# Nanobody variants against a cupin type-2 domain protein

The target is a cupin type-2 domain-containing protein from a Gammaproteobacteria bacterium, possibly a single domain of it: MMTTPESLGNFVAFMDSTDIGQLFVPSSKREMRQLVPDYSQDEDGVDRVKVLMATPNLIVFEAFRPSGETDRMHMHKDHHSVAYQKEGRVRMTIGSETFEVAPGDTYHHPMGVKHRHKSLEDSVRIEVKYYPEGNAIESWNRLAASSN

The starting binder is a 126-residue nanobody (VHH): EVQLLESGGGLVQAGDSLRLSCAASGRTFFLNIMGWFRQAPGKEREFVAAINFSGRKTYYADSVKGRFTISRDNAKNTVYLQMNSLKPEDTAIYYCAAGTRSRYSKAPPLDFYKYWGQGTQVTVSS

Predicted structure:
Amino acid sequence: MMTTPESLGNFVAFMDSTDIGQLFVPSSKREMRQLVPDYSQDEDGVDRVKVLMATPNLIVFEAFRPSGETDRMHMHKDHHSVAYQKEGRVRMTIGSETFEVAPGDTYHHPMGVKHRHKSLEDSVRIEVKYYPEGNAIESWNRLAASSN
Amino acid sequence: EVQLLESGGGLVQAGDSLRLSCAASGRTFFLNIMGWFRQAPGKEREFVAAINFSGRKTYYADSVKGRFTISRDNAKNTVYLQMNSLKPEDTAIYYCAAGTRSRYSKAPPLDFYKYWGQGTQVTVSS
Repeated sequence: MMTTPESLGNFVAFMDSTDIGQLFVPSSKREMRQLVPDYSQDEDGVDRVKVLMATPNLIVFEAFRPSGETDRMHMHKDHHSVAYQKEGRVRMTIGSETFEVAPGDTYHHPMGVKHRHKSLEDSVRIEVKYYPEGNAIESWNRLAASSN
Repeated sequence: EVQLLESGGGLVQAGDSLRLSCAASGRTFFLNIMGWFRQAPGKEREFVAAINFSGRKTYYADSVKGRFTISRDNAKNTVYLQMNSLKPEDTAIYYCAAGTRSRYSKAPPLDFYKYWGQGTQVTVSS
């Protein structure tokens, strides 16, 4: 990775055919990646992620968001997501409702519904993205490509 | 829960090069900014260089611009400082530092760094 002084290269996790359709993924095979949303003017995103499982319709990941970090209000046109809060507290807005989410809570980001959250503490969640059209890998990789 | 371990310090002659390494271990999941500070005897700790997680933003103190290069290898959770054209005034203990904040418009101030290494001595003789 020691290539040039100005860059570490592409750190966003692209998925390929070897990442999809697996029946079992041991924890030793997971790699931490920075997810860099294209809405950020900084080159780093707010989340680090480990992809836990991927199929054409589902991406399951563990996400790490440091205390104080927040995303912007946004929505997704191509998937729903459900999340389990594993560690830390976050302030969550979904549509017009605002909640404080604590470890053990679950929440749902319906497709087309605006949402955002701010970590009040170092936070960890497990999130499942469901893609009704079966385009999970393409959608994920489009995000990764646009972040560079 | 995060440990930073510096290596690569030593005694060199003016004009020589030296490469420092800093390996992060433990709960590194939240680390974003990493950097180097230094402290000469009787002086305050001063900023040397910093690098964001992607490596696309780098920051340097004016005194080291053009001579020092910061880089990182995220697969190894390691940051490097390549020090060229060393001068006696570069003599100091060099400290690795890391923080969790991902957004900043200028070189992150001292209070952005939550974790610090024990330091490695660099001595540059005439």

The site on the target combines strand residues, including Arg48, Phe64 and Glu87, with loops bearing Met32, Gln34, Glu43, Asp44, Pro66, Glu69 and Asp122. A helical segment contributes Phe11. Both chains are numbered sequentially, without an antibody numbering scheme.

All structures and binding outcomes here are predictions, with no measured affinities behind them. Every mutation is in the nanobody, and each variant is built on and compared with the working design, the best one so far.

## The CDR3 loop and CDR1 position 29

T100S leaves computed binding essentially unchanged. It removes a methyl group from a CDR3 side chain and keeps the hydroxyl. Neither the starting design nor the variant docks reliably, so there are no contacts to interpret, and Thr100 stays.

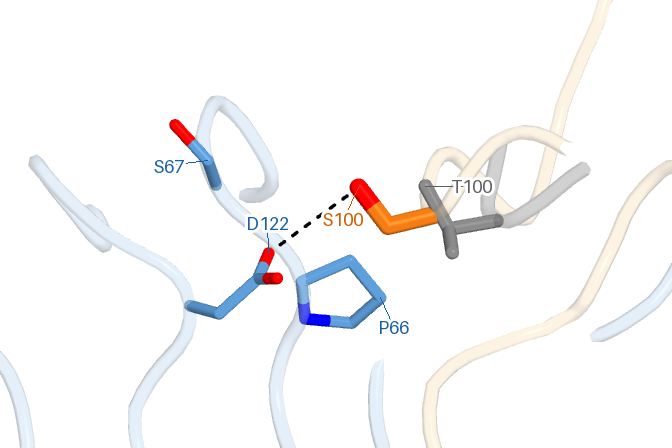
T100S near target Pro66, Ser67 and Asp122, with the old side chain in gray, the new one in orange and target residues in blue. Only one of the repeated predictions is pictured each time, with dashes for its possible hydrogen bonds; the text follows the consensus of the predictions, so the two can differ.

R103K, also in CDR3, is favored by the calculation. The nanobody now takes a defined position, in which Lys103 forms a salt bridge with target Glu43 and a hydrogen bond to the backbone of target Asp44. A cation suits this acidic loop, but arginine is one too, so charge alone does not explain the gain. This variant becomes the working design.

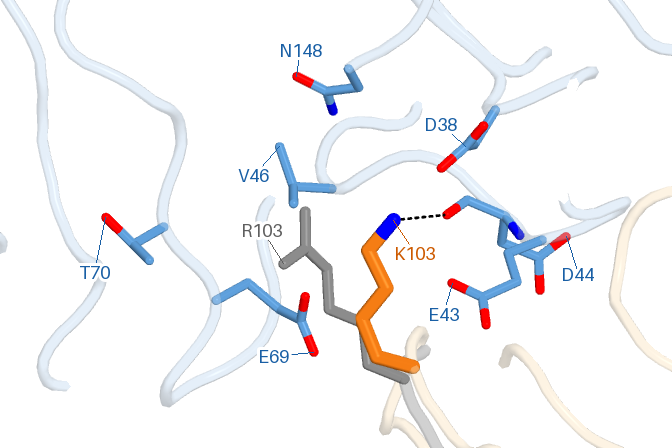
R103K with target Asp38, Glu43, Asp44 and Glu69.

With F29E/K103R/Y104S, the modelled interface improves. In CDR1, Glu29 lies against target Met32 and Phe64, as Phe29 did. The restored Arg103 has no lasting contact, and Ser104 only grazes target Asp42 and Glu43, much as Tyr104 grazed Glu43 and Asp44. Binder Arg56 also loses its packing and salt bridge with target Asp42, and the backbone of binder Phe53 loses a hydrogen bond to target Asp44. These contacts do not account for the gain, which cannot be assigned to any one mutation. All three are carried forward.

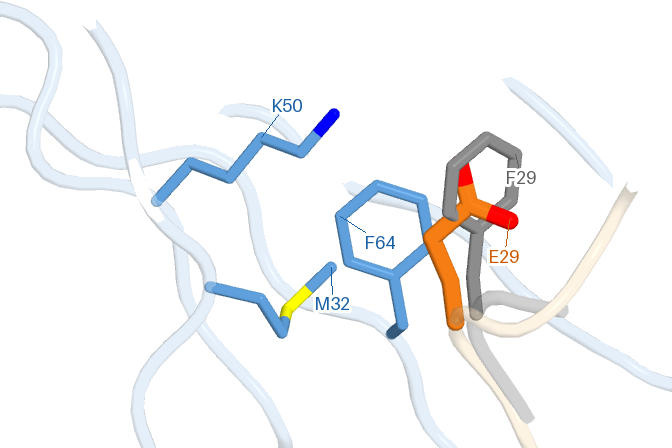
F29E with target Met32, Lys50 and Phe64.

## CDR1 and CDR2

R27G/S54G/R56I is far inferior by the score. In the working design, Arg27 of CDR1 pairs with target Glu87, while in CDR2 Ser54 hydrogen-bonds to target Asp44 and Arg56 forms a salt bridge with it. The replacement side chains can do none of this, and the variant has no dependable binding position. Losing polar partners for these carboxylates is a plausible cause, though the individual effects are unresolved.

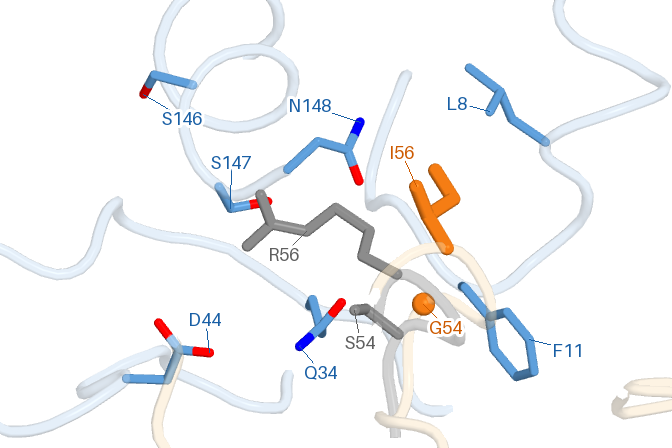
R56I and S54G with target Leu8, Phe11, Gln34 and Asp44.

Computed binding goes down with N32L in CDR1. Asn32 sits at the fringe of target Gln34, Arg48 and Pro66, whereas Leu32 rests against Pro66. The added nonpolar contact does not pay off, perhaps because an amide better suits the polar neighbors. Asn32 is retained.

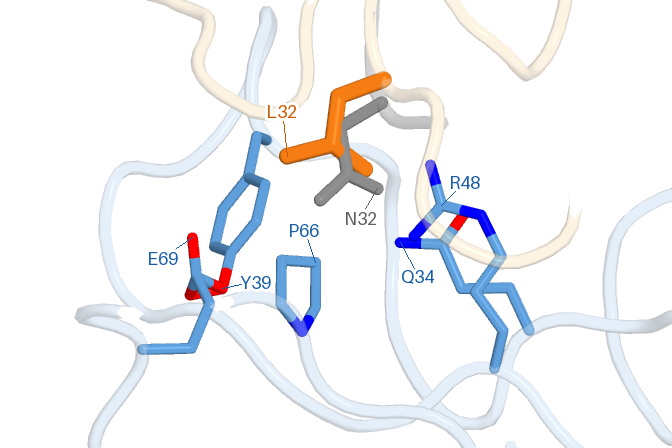
N32L with target Gln34, Arg48 and Pro66.

R27P/L31M/F53L is strongly disfavored by the calculation, and its placement on the target is uncertain. It removes the salt bridge from Arg27 to target Glu87 and the Phe53 ring, which lies against target Met32, Arg33, Gln34 and Arg48. Leu31 hydrogen-bonds to target Arg48 through its backbone, which methionine could in principle also do. Positions 27 and 53 are therefore the likelier sources of the loss, and proline may also distort CDR1.

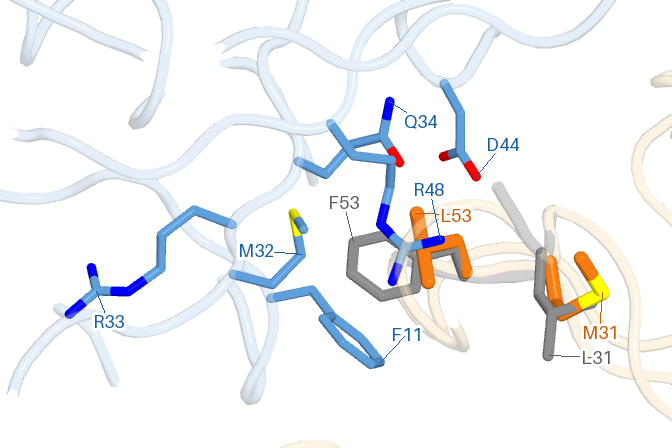
F53L and L31M, laid onto the earlier design's pose, with target Met32, Arg33, Gln34 and Arg48.

T28Q/L31Q/F53D is expected to hurt binding severely. Arg27 is intact here, yet the model again fails to settle on a position. Thr28 had only marginal contact with target Arg48, and Leu31 bonded to it through the backbone. Exchanging the broad Phe53 ring for a short carboxylate, not far from target Asp44, seems the most disruptive change, but it is not tested alone.

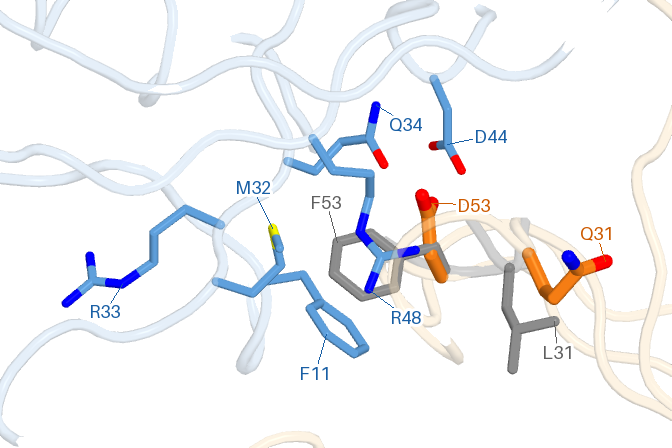
F53D and L31Q, laid onto the earlier design's pose, with target Met32, Gln34, Asp44 and Arg48.

The modelled interface deteriorates sharply with R27G/F53G. Glycine removes both the charge that meets target Glu87 and the ring that covers the target surface around Gln34 and Arg48, and no reliable docking remains. This suggests that at least one of the two side chains is important, either for its contacts or for the shape of its loop.

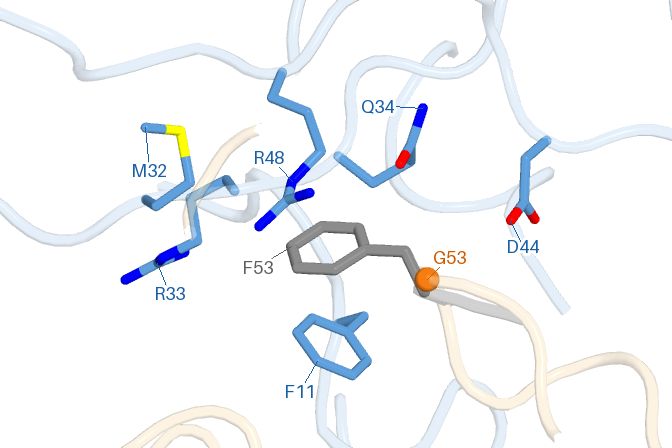
F53G, laid onto the earlier design's pose, with target Met32, Arg33, Gln34 and Arg48.

F30W, in CDR1, is inferior by the score. Phe30 nestles among target Phe64, Arg65, Pro66, Asp122 and Ser123. Trp30 keeps Phe64 but otherwise meets Met32, Glu62 and Val124, and the nanobody shifts. Binder Thr100 gains a hydrogen bond to target Asp122 and binder Arg101 a salt bridge with target Glu69, while binder Glu29 and Phe53 lose their packing against target Phe64 and Arg33, respectively. The larger indole apparently fits poorly in the original niche, and Phe30 stays.

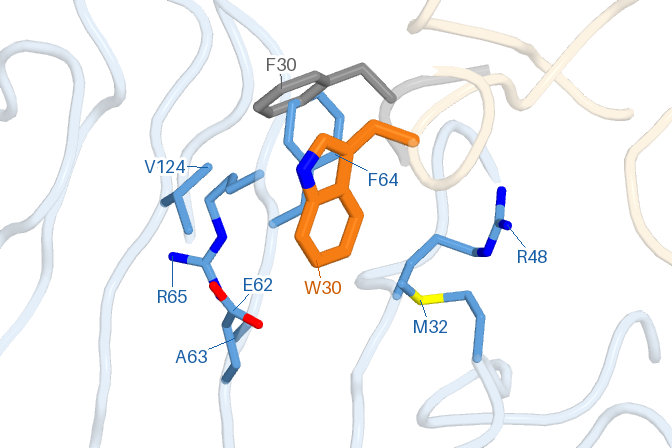
F30W with target Met32, Glu62, Phe64 and Val124.

Computed binding goes up with L31V/F53Y. Val31 preserves the backbone hydrogen bond to target Arg48. Tyr53 still lies against target Gln34 and Arg48, gives up Met32 and Arg33, and makes a backbone hydrogen bond to target Asp44. Keeping an aromatic ring at 53 may be what preserves the fit, although the gain belongs to the pair. Both mutations enter the working design.

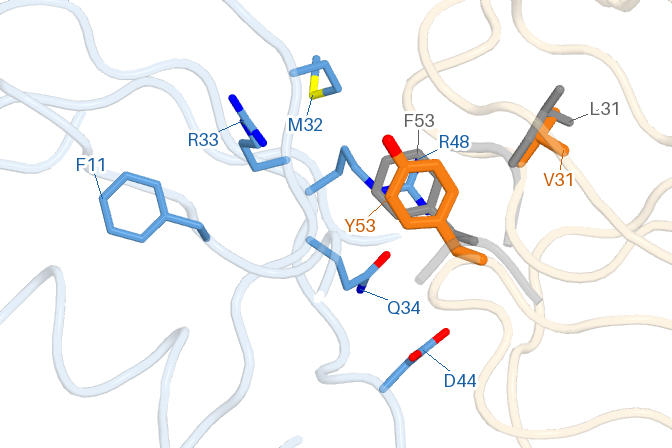
F53Y and L31V with target Gln34, Asp44 and Arg48.

R27Y/E29M is expected to hurt binding greatly. Tyrosine cannot replace the salt bridge from Arg27 to target Glu87. Methionine could in principle cover target Met32 and Phe64 as Glu29 does, but it cannot reproduce the salt bridge that Glu29 makes with target Lys50 in this model of the working design. The variant has no well-defined position, like the earlier ones lacking Arg27, though each of those also carries other mutations.

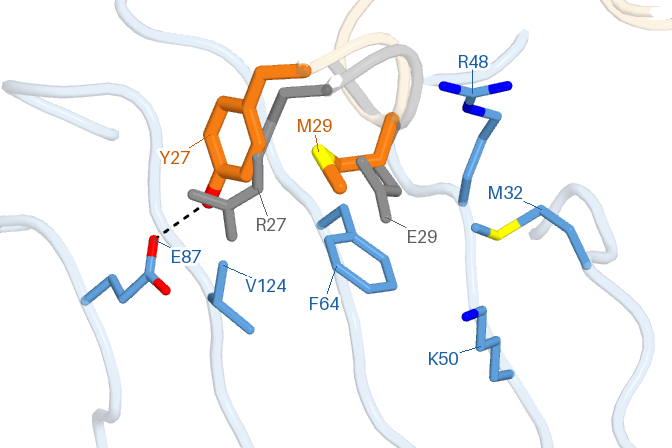
E29M and R27Y with target Met32, Lys50, Phe64 and Glu87.

## CDR3 and CDR2 beside the target's loops

The calculation favors P109R in CDR3. Neither proline nor arginine at this position is in sustained contact with the target, and the new interactions appear earlier in the loop. Binder Arg101 gains a salt bridge with target Glu69 and a hydrogen bond to the backbone of target Gly68, and binder Ser102 hydrogen-bonds to Glu69. Removing the proline may let CDR3 adopt a better shape, and the extra positive charge may suit the acidic site. Arg109 is carried forward.

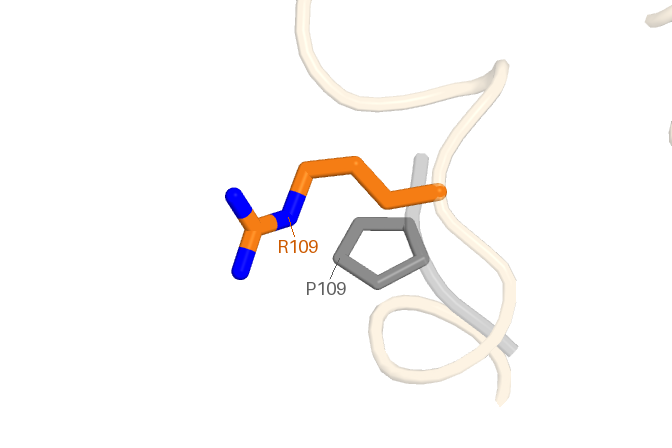
P109R, with no target residue close enough to be drawn.

With T100N, the modelled interface deteriorates. Asn100 rests against target Pro66, as Thr100 does, and adds a hydrogen bond to target Asp122. However, binder Ser102 loses its side-chain and backbone hydrogen bonds to target Glu69, and binder Ser104 loses its backbone bond to target Glu43. The new bond seems to come at the expense of the loop's wider fit, so Thr100 remains.

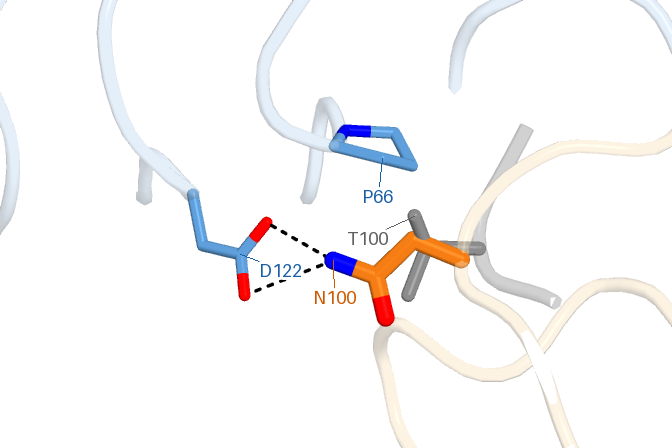
T100N with target Pro66 and Asp122.

N52K, in CDR2, is disfavored by the calculation. Asn52 only brushes target Glu43, while Lys52 lies against target Asp44 and forms a salt bridge with it. The charges are complementary, but the backbone hydrogen bond from binder Ser104 to target Glu43 again disappears. The longer side chain may disturb how the acidic loop meets CDR3, and it is not kept.

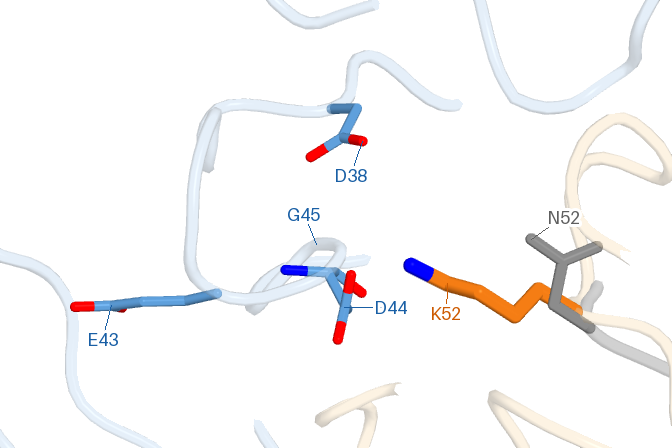
N52K with target Asp38, Glu43, Asp44 and Gly45.

Computed binding drops steeply with K57Y/R101S. In CDR2, Tyr57 extends the packing of Lys57 from target Glu43 to Asp42 as well. Ser101 hydrogen-bonds to target Glu69 but lacks the salt bridge, the packing against Gly68 and Glu69, and the bond to the Gly68 backbone that Arg101 provided. The backbone bond from binder Ser104 to target Glu43 is also lost. The contacts point toward position 101, but both mutations remove a positive charge beside acidic residues, and either could contribute.

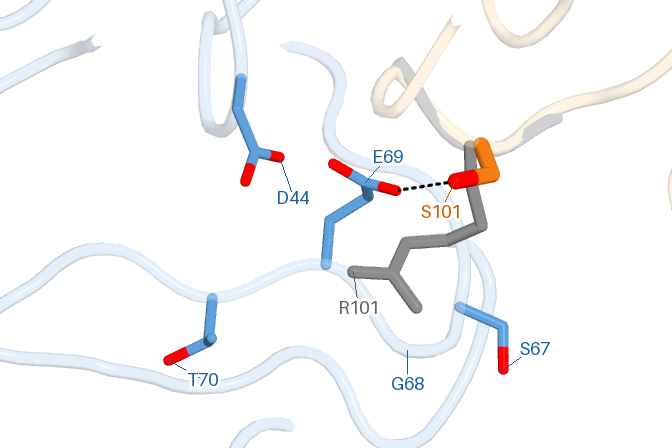
R101S with target Ser67, Gly68, Glu69 and Thr70.

## CDR1 position 30 and the strand surface

F30Y is expected to hurt binding. Like Trp30, Tyr30 leaves the niche by target Pro66 and Asp122 and lies against Met32, Phe64 and Val124, here with a hydrogen bond to target Glu62. Binder Tyr53 gains contact with target Phe11. Binder Glu29 gains a salt bridge with target Lys50, but loses Phe64 and comes close to the like-charged Glu62. Binder Thr100 loses contact with target Pro66, and binder Arg101 its bond to the target Gly68 backbone. Even an added hydroxyl appears enough to displace the ring and unsettle other contacts, so Phe30 is retained.

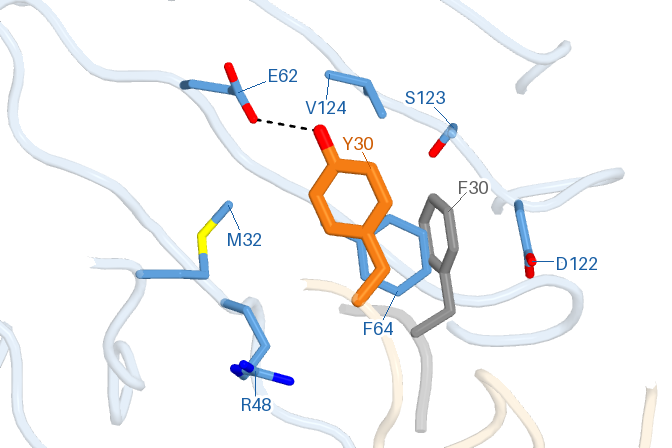
F30Y with target Met32, Glu62, Phe64 and Val124.

## The complex as a whole

The best design overall is the P109R variant, which differs from the start by F29E/L31V/F53Y/Y104S/P109R. It is far superior to the starting nanobody by the score, and its interface is predicted with confidence.

Its sequence is: EVQLLESGGGLVQAGDSLRLSCAASGRTEFVNIMGWFRQAPGKEREFVAAINYSGRKTYYADSVKGRFTISRDNAKNTVYLQMNSLKPEDTAIYYCAAGTRSRSSKAPRLDFYKYWGQGTQVTVSS

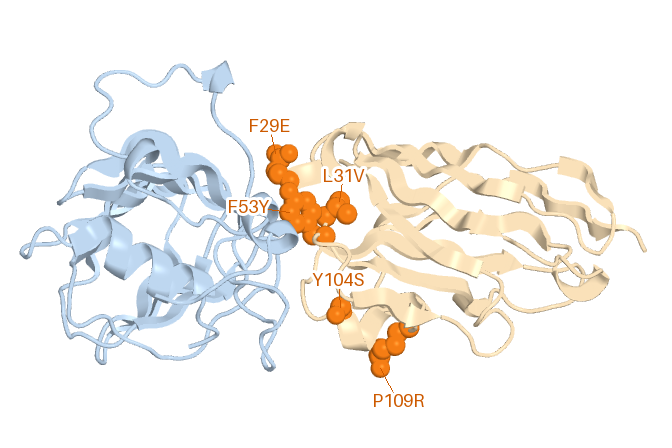
The whole final complex, with the target in pale blue, the binder in pale orange and side chains that differ from the start as orange spheres.

## What the target wants from a binder

In CDR1, the predictions favor arginine at 27 opposite target Glu87 and phenylalanine at 30 beside target Phe64 and Pro66. Binder Glu29 covers target Met32 and Phe64, while the Val31 backbone and the polar Asn32 hydrogen-bond to target Arg48. In CDR2, they favor an aromatic ring at 53 against target Gln34 and Arg48, with binder Ser54 against target Phe11 and Lys57 against target Glu43.

In CDR3, the favored arrangement has Thr100 against target Pro66, a long cationic side chain at 101 reaching target Gly68 and Glu69, and small hydroxyl side chains at 102 and 104 bonding to target Glu69 and Glu43, respectively. Arginine is preferred to proline at 109, despite lying outside the contact surface. The support for positions 30, 32, 100 and 109 comes from single mutations, whereas that for 27, 53 and 101 is inferred from combinations.

The calculations disfavor larger rings at 30, leucine at 32, lysine at 52 and asparagine at 100. They strongly disfavor combinations that remove Arg27, Arg101 or the ring at 53. A new hydrogen bond or salt bridge is not expected to help when it costs the existing fit, especially that of CDR3 against the target's acidic loops.